# An antibody Fv against a Bacteroidota toxin

## The starting interface

The starting design is an antibody Fv set against the helices and neighboring loops of a toxin from Bacteroidota.

Target: MAKVILRQEAIDDLNDIWDYTFEKWSEKQADRYYLTLKFACMQIGENPELGKQYDGINSNLLGLRTGKHIIFYQQIAEDEIEIIRILHERMDLKNRIDE

Starting design: VH: EVQLVQSGGDLVQPGGSLRLSCAVSGFTFSKYYMTWVRQAPGRGLEWVSLIYLAGNTNYADSVKGRFTISRDNSKNTLYLQMNSLRVEDTAVYYCARVVVTGSGGLAIDYWGQGTLVTVSS VL: DIQMTQSPSALSASVGDRVTITCQASQDVYEFLNWYQQKPGKAPKLLIYDASTLQTGVPSRFSGGGSGTDFTFTISSLQPEDIATYYCHQFDWQTSTFGQGTKVELK

Computed backbone of the complex, before any changes:
């Protein structure tokens, strides 16, 4: 089981997703989706092989799709995973990850 | 070949206990989430419990506090400990393998054959 | 808690008929929707996951569609071996709920 660290940009992404979901739907839906994404992040630590490779964006970059978003991560040590970004599947992923 | 072989079903009285077992083969057990699903006679499917890789667990409200899901990766075996059994727990219990899908959701891709638990005075 | 409502509860159809079953979720479940087939006395079998993706080895007469809260399952030309009960299933990292099932019988 790997330690999972969220980069500050990924934390900001989660908060933006919560705010958007709240504004469009409800607090209940926002809470549910936020927790679904957070739990998926924790499960990446249990099984880093869950995601697909996104070599066209960055070598060693993995992404796990969850709902409408992709959780991008890298293994930064044998037992350590960093969550880089959590981006909507329709965004310009290459551009947004490099920000 | 993926196989899930179930055992431990029995007739028990209300308030009793029973432990179900599910021995697996044909895949790396420690890399898969596992679940129990039950089906009362003549009724639909009802999810019971899920166990993750690091030992986190989740339960249906109807069984919380009474049922315990566990796994022994060294024996390739999934367990369901059922305590304080009630008549409404009477069902066929299926163990099942869980996979992460391309959308990031979950699905059950292999099922055991089921084992009957009858709770009757 | 997420509730899954299937319609109809039962149907009768002839061989060759198009069969459609619907499933409605009480909340947005994205594409986290599966369909299972269960024949009498047997364990369920996965047919469709991610709302519309056929499981390996499943005949192409089976299809699924929808997203969010409204989903459909279709058998394009019913065969005798398709007589079964069909379940939709919402399943994600947090929640798991089956529909009540739809029994498909020969007319």
């Amino acid at each position: 089981m790997a330690k999972v660290i969220l980069r500050q940009e990924a934390i900001d992404d989660l908060n933006d997703i919560w705010d958007y979901t709240f504004e469009k739907w409800s607090e209940k839906q926002a809470d549910r989706y936020y927790l679904t994404l957070k739990f998926a992040c924790m499960q990446i630590g249990e099984n880093p092989e869950l995601g697909k490779q996104y070599d066209g964006i960055n070598s060693n970059l993995l992404g796990l799709r969850t709902g409408k978003h992709i959780i991008f991560y890298q293994q930064i040590a044998e037992d350590e995973i960093e969550i880089i970004r959590i981006l909507h599947e329709r965004m310009d992923l290459k551009n947004r990850i490099d920000e | 070949e993926v196989q899930l072989v179930q055992s431990g079903g029995d007739l028990v009285q209300p308030g009793g206990s029973l432990r179900l077992s599910c021995a697996v083969s044909g895949f790396t057990f420690s890399k898969y989430y596992m679940t129990w699903v039950r089906q009362a006679p003549g009724r639909g499917l009802e999810w019971v419990s899920l166990i993750y890789l690091a030992g986190n667990t989740n339960y249906a409200d109807s069984v919380k506090g009474r049922f315990t899901i566990s796994r022994d990766n060294s024996k390739n075996t999934l367990y369901l400990q059922m305590n304080s059994l009630r008549v409404e727990d009477t069902a066929v219990y299926y163990c099942a393998r869980v996979v992460v899908t391309g959308s990031g959701g979950l699905a059950i891709d292999y099922w055991g054959q089921g084992t009957l638990v009858t709770v009757s005075s | 808690d997420i509730q899954m409502t299937q319609s109809p509860s039962a149907l009768s159809a002839s061989v060759g008929d198009r069969v459609t079953i619907t499933c409605q979720a009480s909340q947005d479940v994205y594409e986290f929707l599966n369909w299972y087939q269960q024949k009498p006395g047997k364990a369920p079998k996965l047919l469709i996951y991610d709302a519309s993706t056929l499981q390996t080895g499943v005949p192409s007469r089976f299809s699924g569609g929808g997203s969010g809260t409204d989903f459909t399952f279709t058998i394009s030309s019913l065969q005798p071996e398709d007589i079964a009960t069909y379940y939709c299933h919402q399943f994600d990292w947090q929640t798991s709920t089956f529909g009540q099932g739809t029994k498909v019988e020969l007319k």

Numbering is sequential along each chain. All structures are computed, and every verdict on binding is a prediction drawn from the modeled interface, not a measurement.

The heavy chain meets target Q43 and E46 through CDR-H1 and CDR-H2, while its CDR-H3 backbone pairs with target R65 and G67. The light chain covers the helical stretch from target Q29 to Q43 and forms salt bridges with target R32 and R65. Each mutant is built on, and compared with, the incumbent: the best design so far.

## CDR-H3 and the flanking loops

With heavy-chain S103->Q / light-chain T95->I, the binder is predicted to underperform the incumbent. S103 shares a backbone hydrogen bond with target G67, and T95 grazes target R32. The mutant cannot be placed reliably, so its contacts offer no explanation.

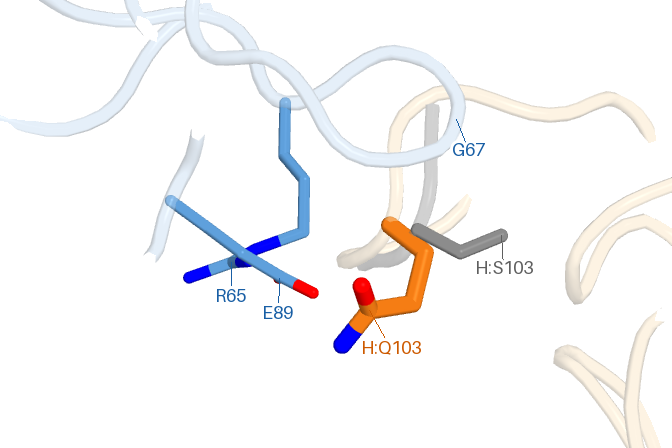
Heavy-chain S103->Q near target R65, G67 and E89, with the old side chain gray, the new one orange and target residues blue. In every panel, a dashed line is a polar contact in that particular model; the discussion ignores those that don't recur across predictions.

In the model, heavy-chain Y52->R / S103->N appears to compromise binding severely. Y52 rests against target F39 and Q43, where a charged arginine may be a poor substitute for a ring. The pose is uncertain, however, and either replacement could be responsible.

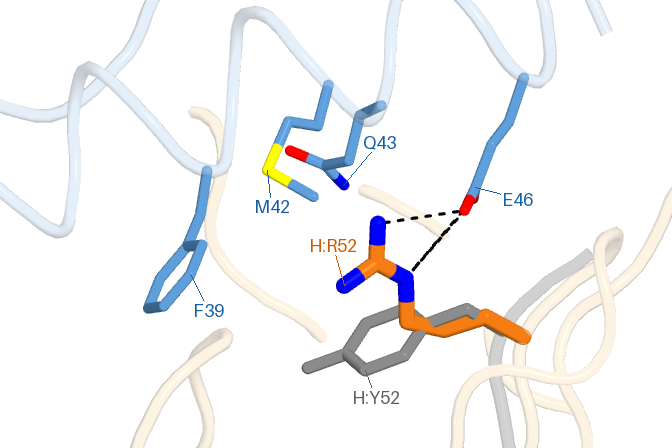
Heavy-chain Y52->R near target F39, M42, Q43 and E46.

Here light-chain E31->L keeps predicted binding about steady, and the incumbent stays. The salt bridge to target R65 gives way to a faint contact. At target R32, light-chain T95 gains a hydrogen bond as light-chain D28 loses one. The salt bridge seems dispensable, perhaps because water competes for its charges.

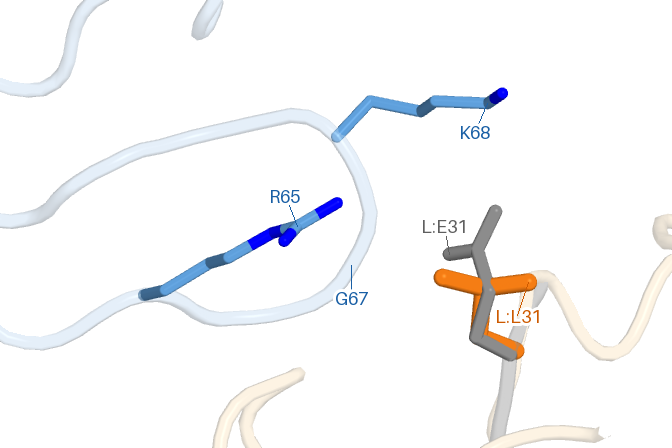
Light-chain E31->L near target R65, G67 and K68.

Introducing heavy-chain Y33->Q / light-chain V29->A / E31->V sharply lowers predicted affinity. Originally, heavy-chain Y33 hydrogen-bonds to target Q43, V29 brushes target R32, and E31 pairs with target R65. No dependable pose emerges. Since E31 tolerated leucine, suspicion leans toward the other replacements.

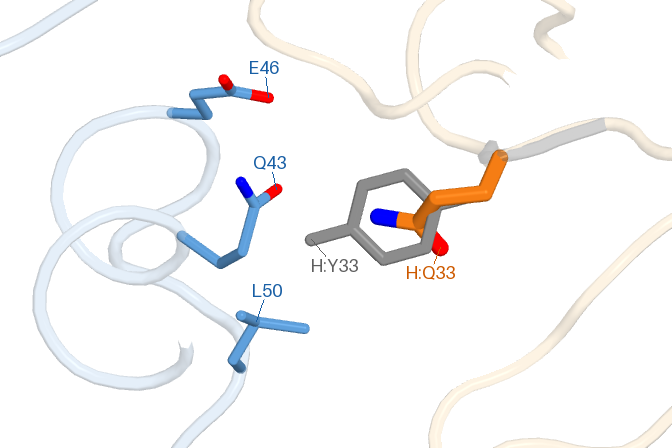
Heavy-chain Y33->Q, overlaid on the earlier design's pose, near target Q43, E46 and L50.

## CDR-L1 and the heavy-chain contacts around target Q43

Assessed together, heavy-chain K31->G / S103->T / light-chain Y30->D are predicted to fall far below the incumbent. K31 only skims target N47, but Y30 hydrogen-bonds to target Q29 and lies against target Y33, G67 and K68. Aspartate probably cannot cover that surface, though the mutant's placement is too uncertain to assign blame.

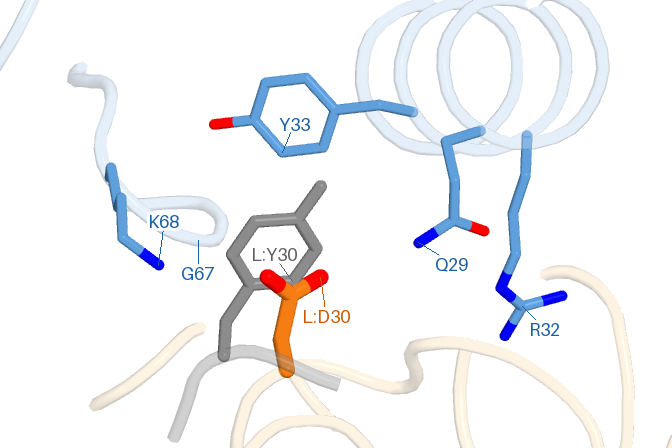
Light-chain Y30->D near target Q29, R32, Y33, G67 and K68.

By the calculation, heavy-chain Y32->N / light-chain Y30->F appears to boost binding, making this the incumbent. F30 keeps the ring against target Y33 and K68 but gives up the Q29 bond and G67 contact. Heavy-chain position 32 has no stable target contact either way. Light-chain Q94 gains target F39, while heavy-chain Y52 loses it and heavy-chain A54 leaves target M1. These shifts do not clearly explain the gain.

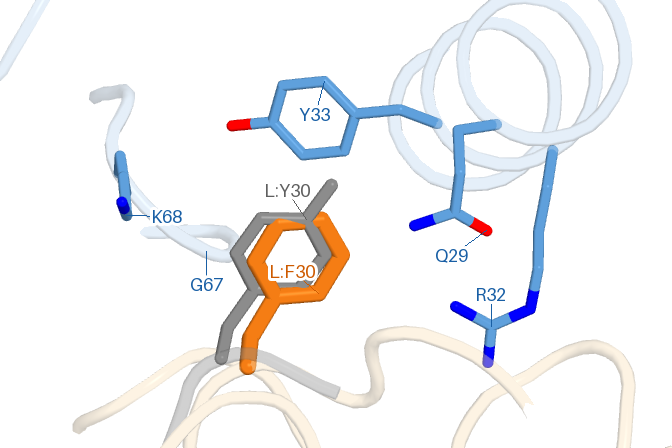
Light-chain Y30->F near target Q29, R32, Y33, G67 and K68.

Here heavy-chain Y52->A lowers predicted binding. The ring's contact with target Q43 disappears, and alanine merely grazes target E46. Heavy-chain Y33 switches its hydrogen bond from Q43 to E46, and heavy-chain L53 loses its backbone bond to E46. The ring likely helps position its neighbors.

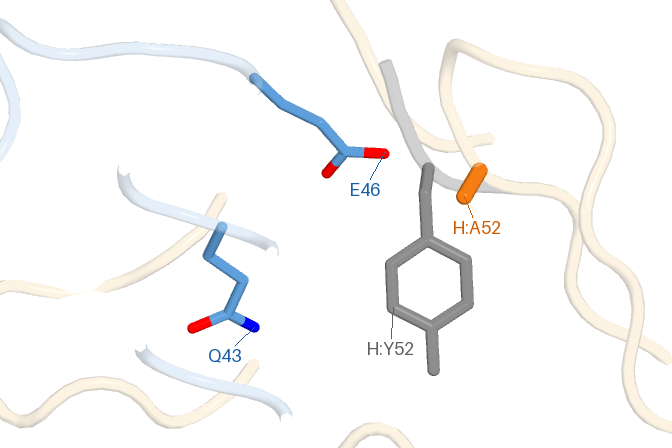
Heavy-chain Y52->A near target Q43 and E46.

Introducing light-chain V29->L reduces the expected affinity. Valine's slight contact with target R32 vanishes, light-chain D28 moves its backbone bond from target R32 to Q29, and light-chain Q94 leaves target L35. Position 29 may matter mainly for shaping the loop.

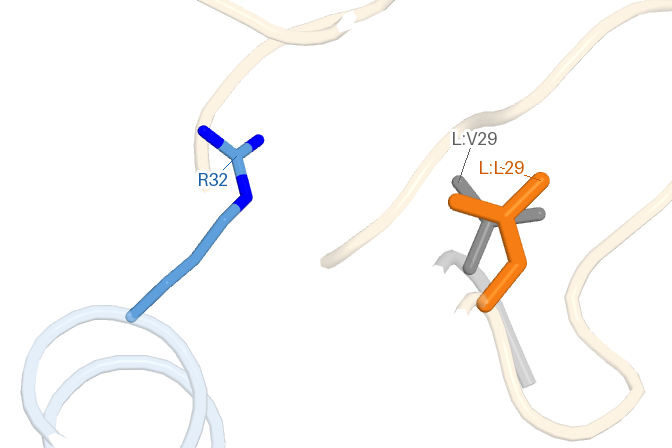
Light-chain V29->L near target R32.

With heavy-chain Y33->E / N56->Y / light-chain F32->W, the binder is predicted to underperform the incumbent badly. Y56 reaches target M42, and W32 extends beyond target G67 to Y33, T36 and T66. But E33 retains only the hydrogen bond to target Q43, without the ring's packing, and heavy-chain L53 and A54 lose their backbone bonds to target E46. Light-chain E31 also nears the like-charged target E89. The added bulk may displace the binder from better contacts.

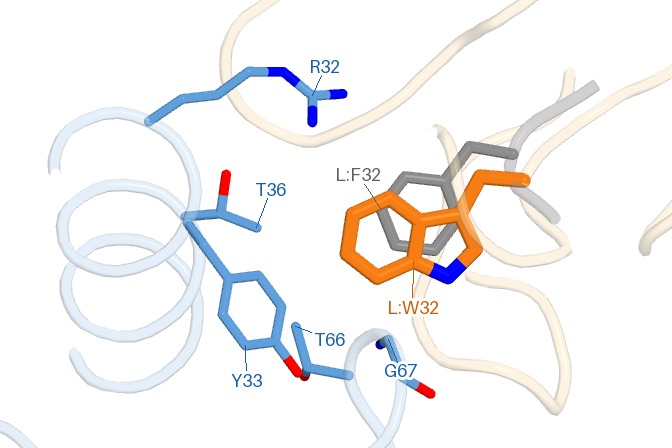
Light-chain F32->W near target R32, Y33, T36, T66 and G67.

In the model, heavy-chain A54->I / S103->N appears to weaken binding. I54 touches target M1 and E46 but loses the backbone bond to E46. N103 trades the backbone pairing with target G67 for a hydrogen bond to target R65. Either lost bond could account for the decline.

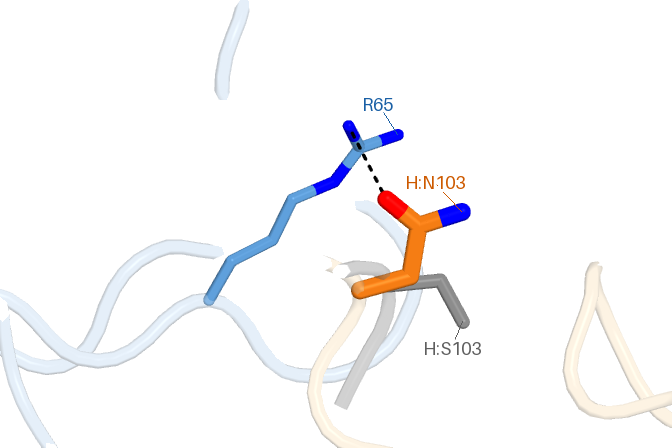
Heavy-chain S103->N near target R65.

## CDR-L3 and the light-chain edge

Here light-chain F30->Y / Q94->V raises predicted binding, and both replacements carry forward. The restored tyrosine recovers its bond to target Q29 and contact with G67. V94 gives up glutamine's hydrogen bonds to target T36 and the R32 backbone, and sits against target L35, T36 and F39. That largely nonpolar patch plausibly suits valine, although neither replacement is isolated.

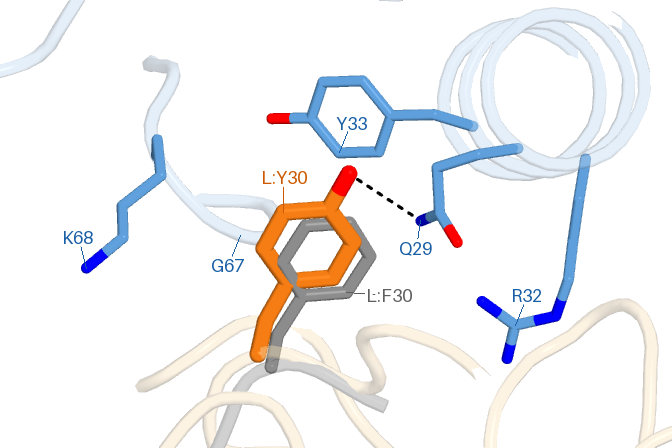
Light-chain F30->Y near target Q29, R32, Y33, G67 and K68.

Introducing light-chain W93->G / V94->E greatly lowers predicted affinity. W93 covers target F39, A40 and Q43, next to the patch under V94. The mutant has no trustworthy pose, but removing a large ring and putting a charge beside hydrophobic residues could both be costly.

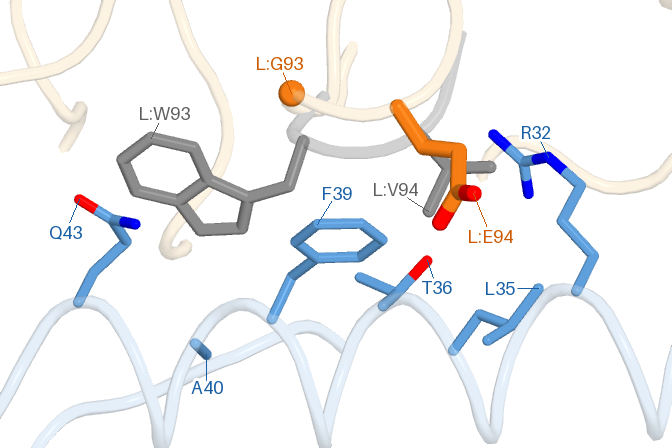
Light-chain W93->G / V94->E, overlaid on the earlier design's pose, near target R32, L35, T36, F39, A40 and Q43.

Assessed as a pair, heavy-chain Y33->T / light-chain Q27->Y are predicted to trail the incumbent. Y27 turns a faint contact into packing and a hydrogen bond with target K28. T33, however, loses all steady contact with target Q43, which probably outweighs that addition.

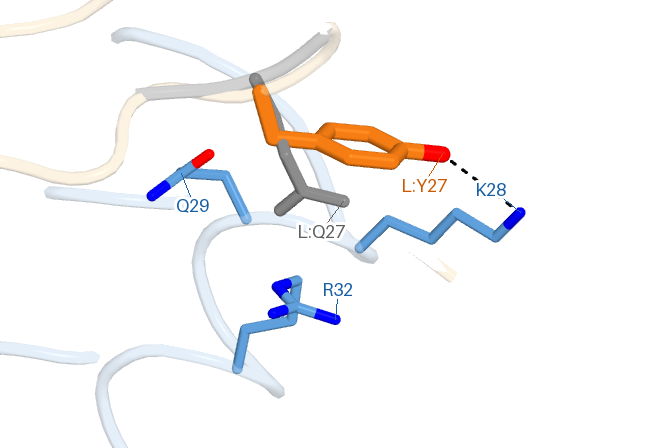
Light-chain Q27->Y near target K28, Q29 and R32.

## CDR-H2, CDR-H3 and CDR-L1

By the calculation, heavy-chain Y52->F / A54->S / T57->A appears to boost binding and becomes the incumbent. F52 contacts target F39 as well as Q43, suggesting that the ring matters more than the hydroxyl. S54 keeps alanine's contacts with target M1 and E46 and adds a side-chain hydrogen bond to E46. Position 57 makes no lasting target contact before or after. The credit cannot be divided among them.

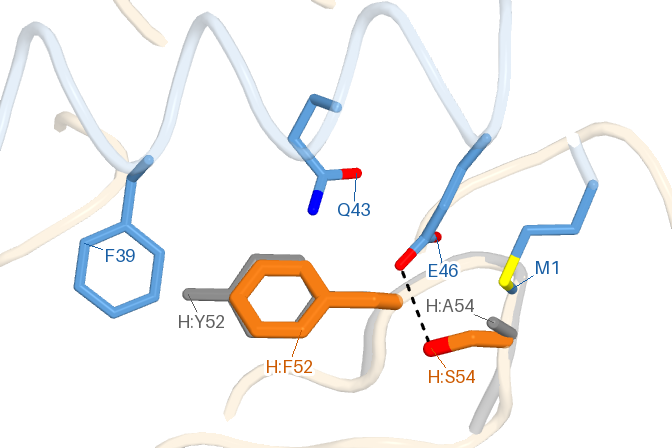
Heavy-chain Y52->F / A54->S near target M1, F39, Q43 and E46.

Here heavy-chain G104->N lowers predicted binding steeply. Glycine only brushes target R65 and T66, whereas asparagine presses against T66 and hydrogen-bonds to it. Light-chain D28 gains a salt bridge to target K68, but heavy-chain Y33 and F52 lose their packing against target Q43, and heavy-chain L53 its bond to target E46. A side chain here seems to push the Fv out of position.

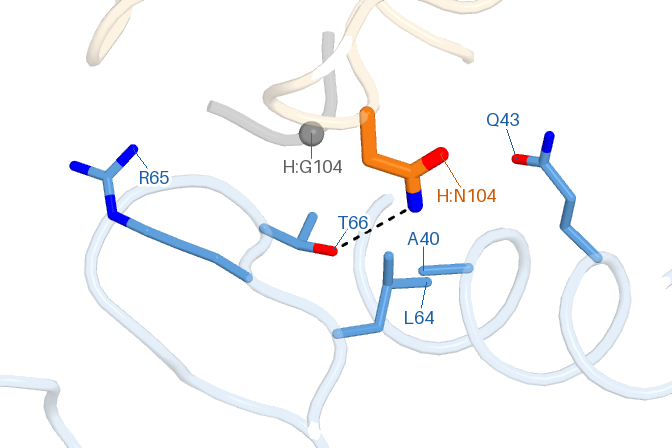
Heavy-chain G104->N near target A40, Q43, L64, R65 and T66.

Introducing light-chain Q27->L raises predicted affinity, and this mutant takes over as incumbent. Glutamine only skims target K28, Q29 and R32, while leucine settles against them. Despite their polar tips, these residues have carbon-rich stems that likely welcome a nonpolar partner.

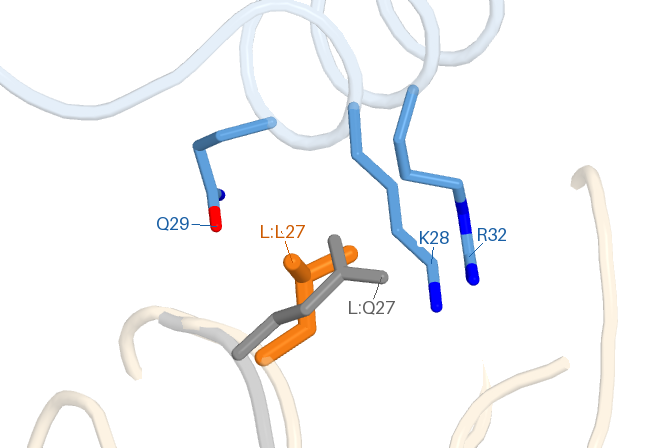
Light-chain Q27->L near target K28, Q29 and R32.

With heavy-chain S54->F / N56->R / S103->R, the binder is predicted to underperform the incumbent. F54 forfeits its hydrogen bonding to target E46, and R56 only grazes target F39 and M42. R103 keeps the backbone pairing with target G67 and forms a salt bridge with target E89, but approaches the positive target R65 and K68. Light-chain E31 also loses its salt bridge. Lost bonds and charge repulsion may both contribute.

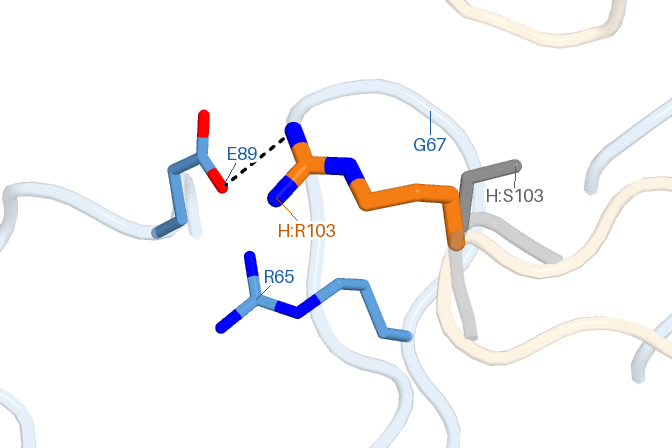
Heavy-chain S103->R near target R65, G67 and E89.

## What the target favors

The best design carries heavy-chain Y32->N / Y52->F / A54->S / T57->A and light-chain Q27->L / Q94->V. Its interface is confidently modeled, and it is predicted to bind far better than the start.

Final design: VH: EVQLVQSGGDLVQPGGSLRLSCAVSGFTFSKNYMTWVRQAPGRGLEWVSLIFLSGNANYADSVKGRFTISRDNSKNTLYLQMNSLRVEDTAVYYCARVVVTGSGGLAIDYWGQGTLVTVSS VL: DIQMTQSPSALSASVGDRVTITCQASLDVYEFLNWYQQKPGKAPKLLIYDASTLQTGVPSRFSGGGSGTDFTFTISSLQPEDIATYYCHQFDWVTSTFGQGTKVELK

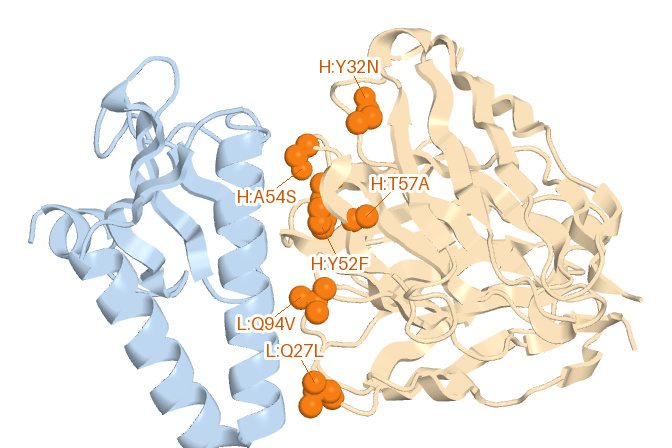
The final complex, with the target pale blue, the binder pale orange and side chains that differ from the start as orange spheres.

The predictions favor aromatic cover for target F39 and Q43, from heavy-chain Y33, a ring at heavy-chain 52 and light-chain W93. They also favor a ring at light-chain 30 against target Y33 and K68. Modest nonpolar side chains suit light-chain 27, along target K28, Q29 and R32, and probably light-chain 94, by target L35 and F39. A small residue at heavy-chain 54, such as serine, preserves the backbone bond to target E46.

The predictions discourage enlarging heavy-chain G104 or light-chain V29, and stripping the interface of its rings. Heavy-chain S103 is best kept, although its replacements were never tested alone. The light-chain E31 salt bridge looks optional, and new contacts appear to be poor bargains when they loosen the heavy chain's hold on target Q43 and E46.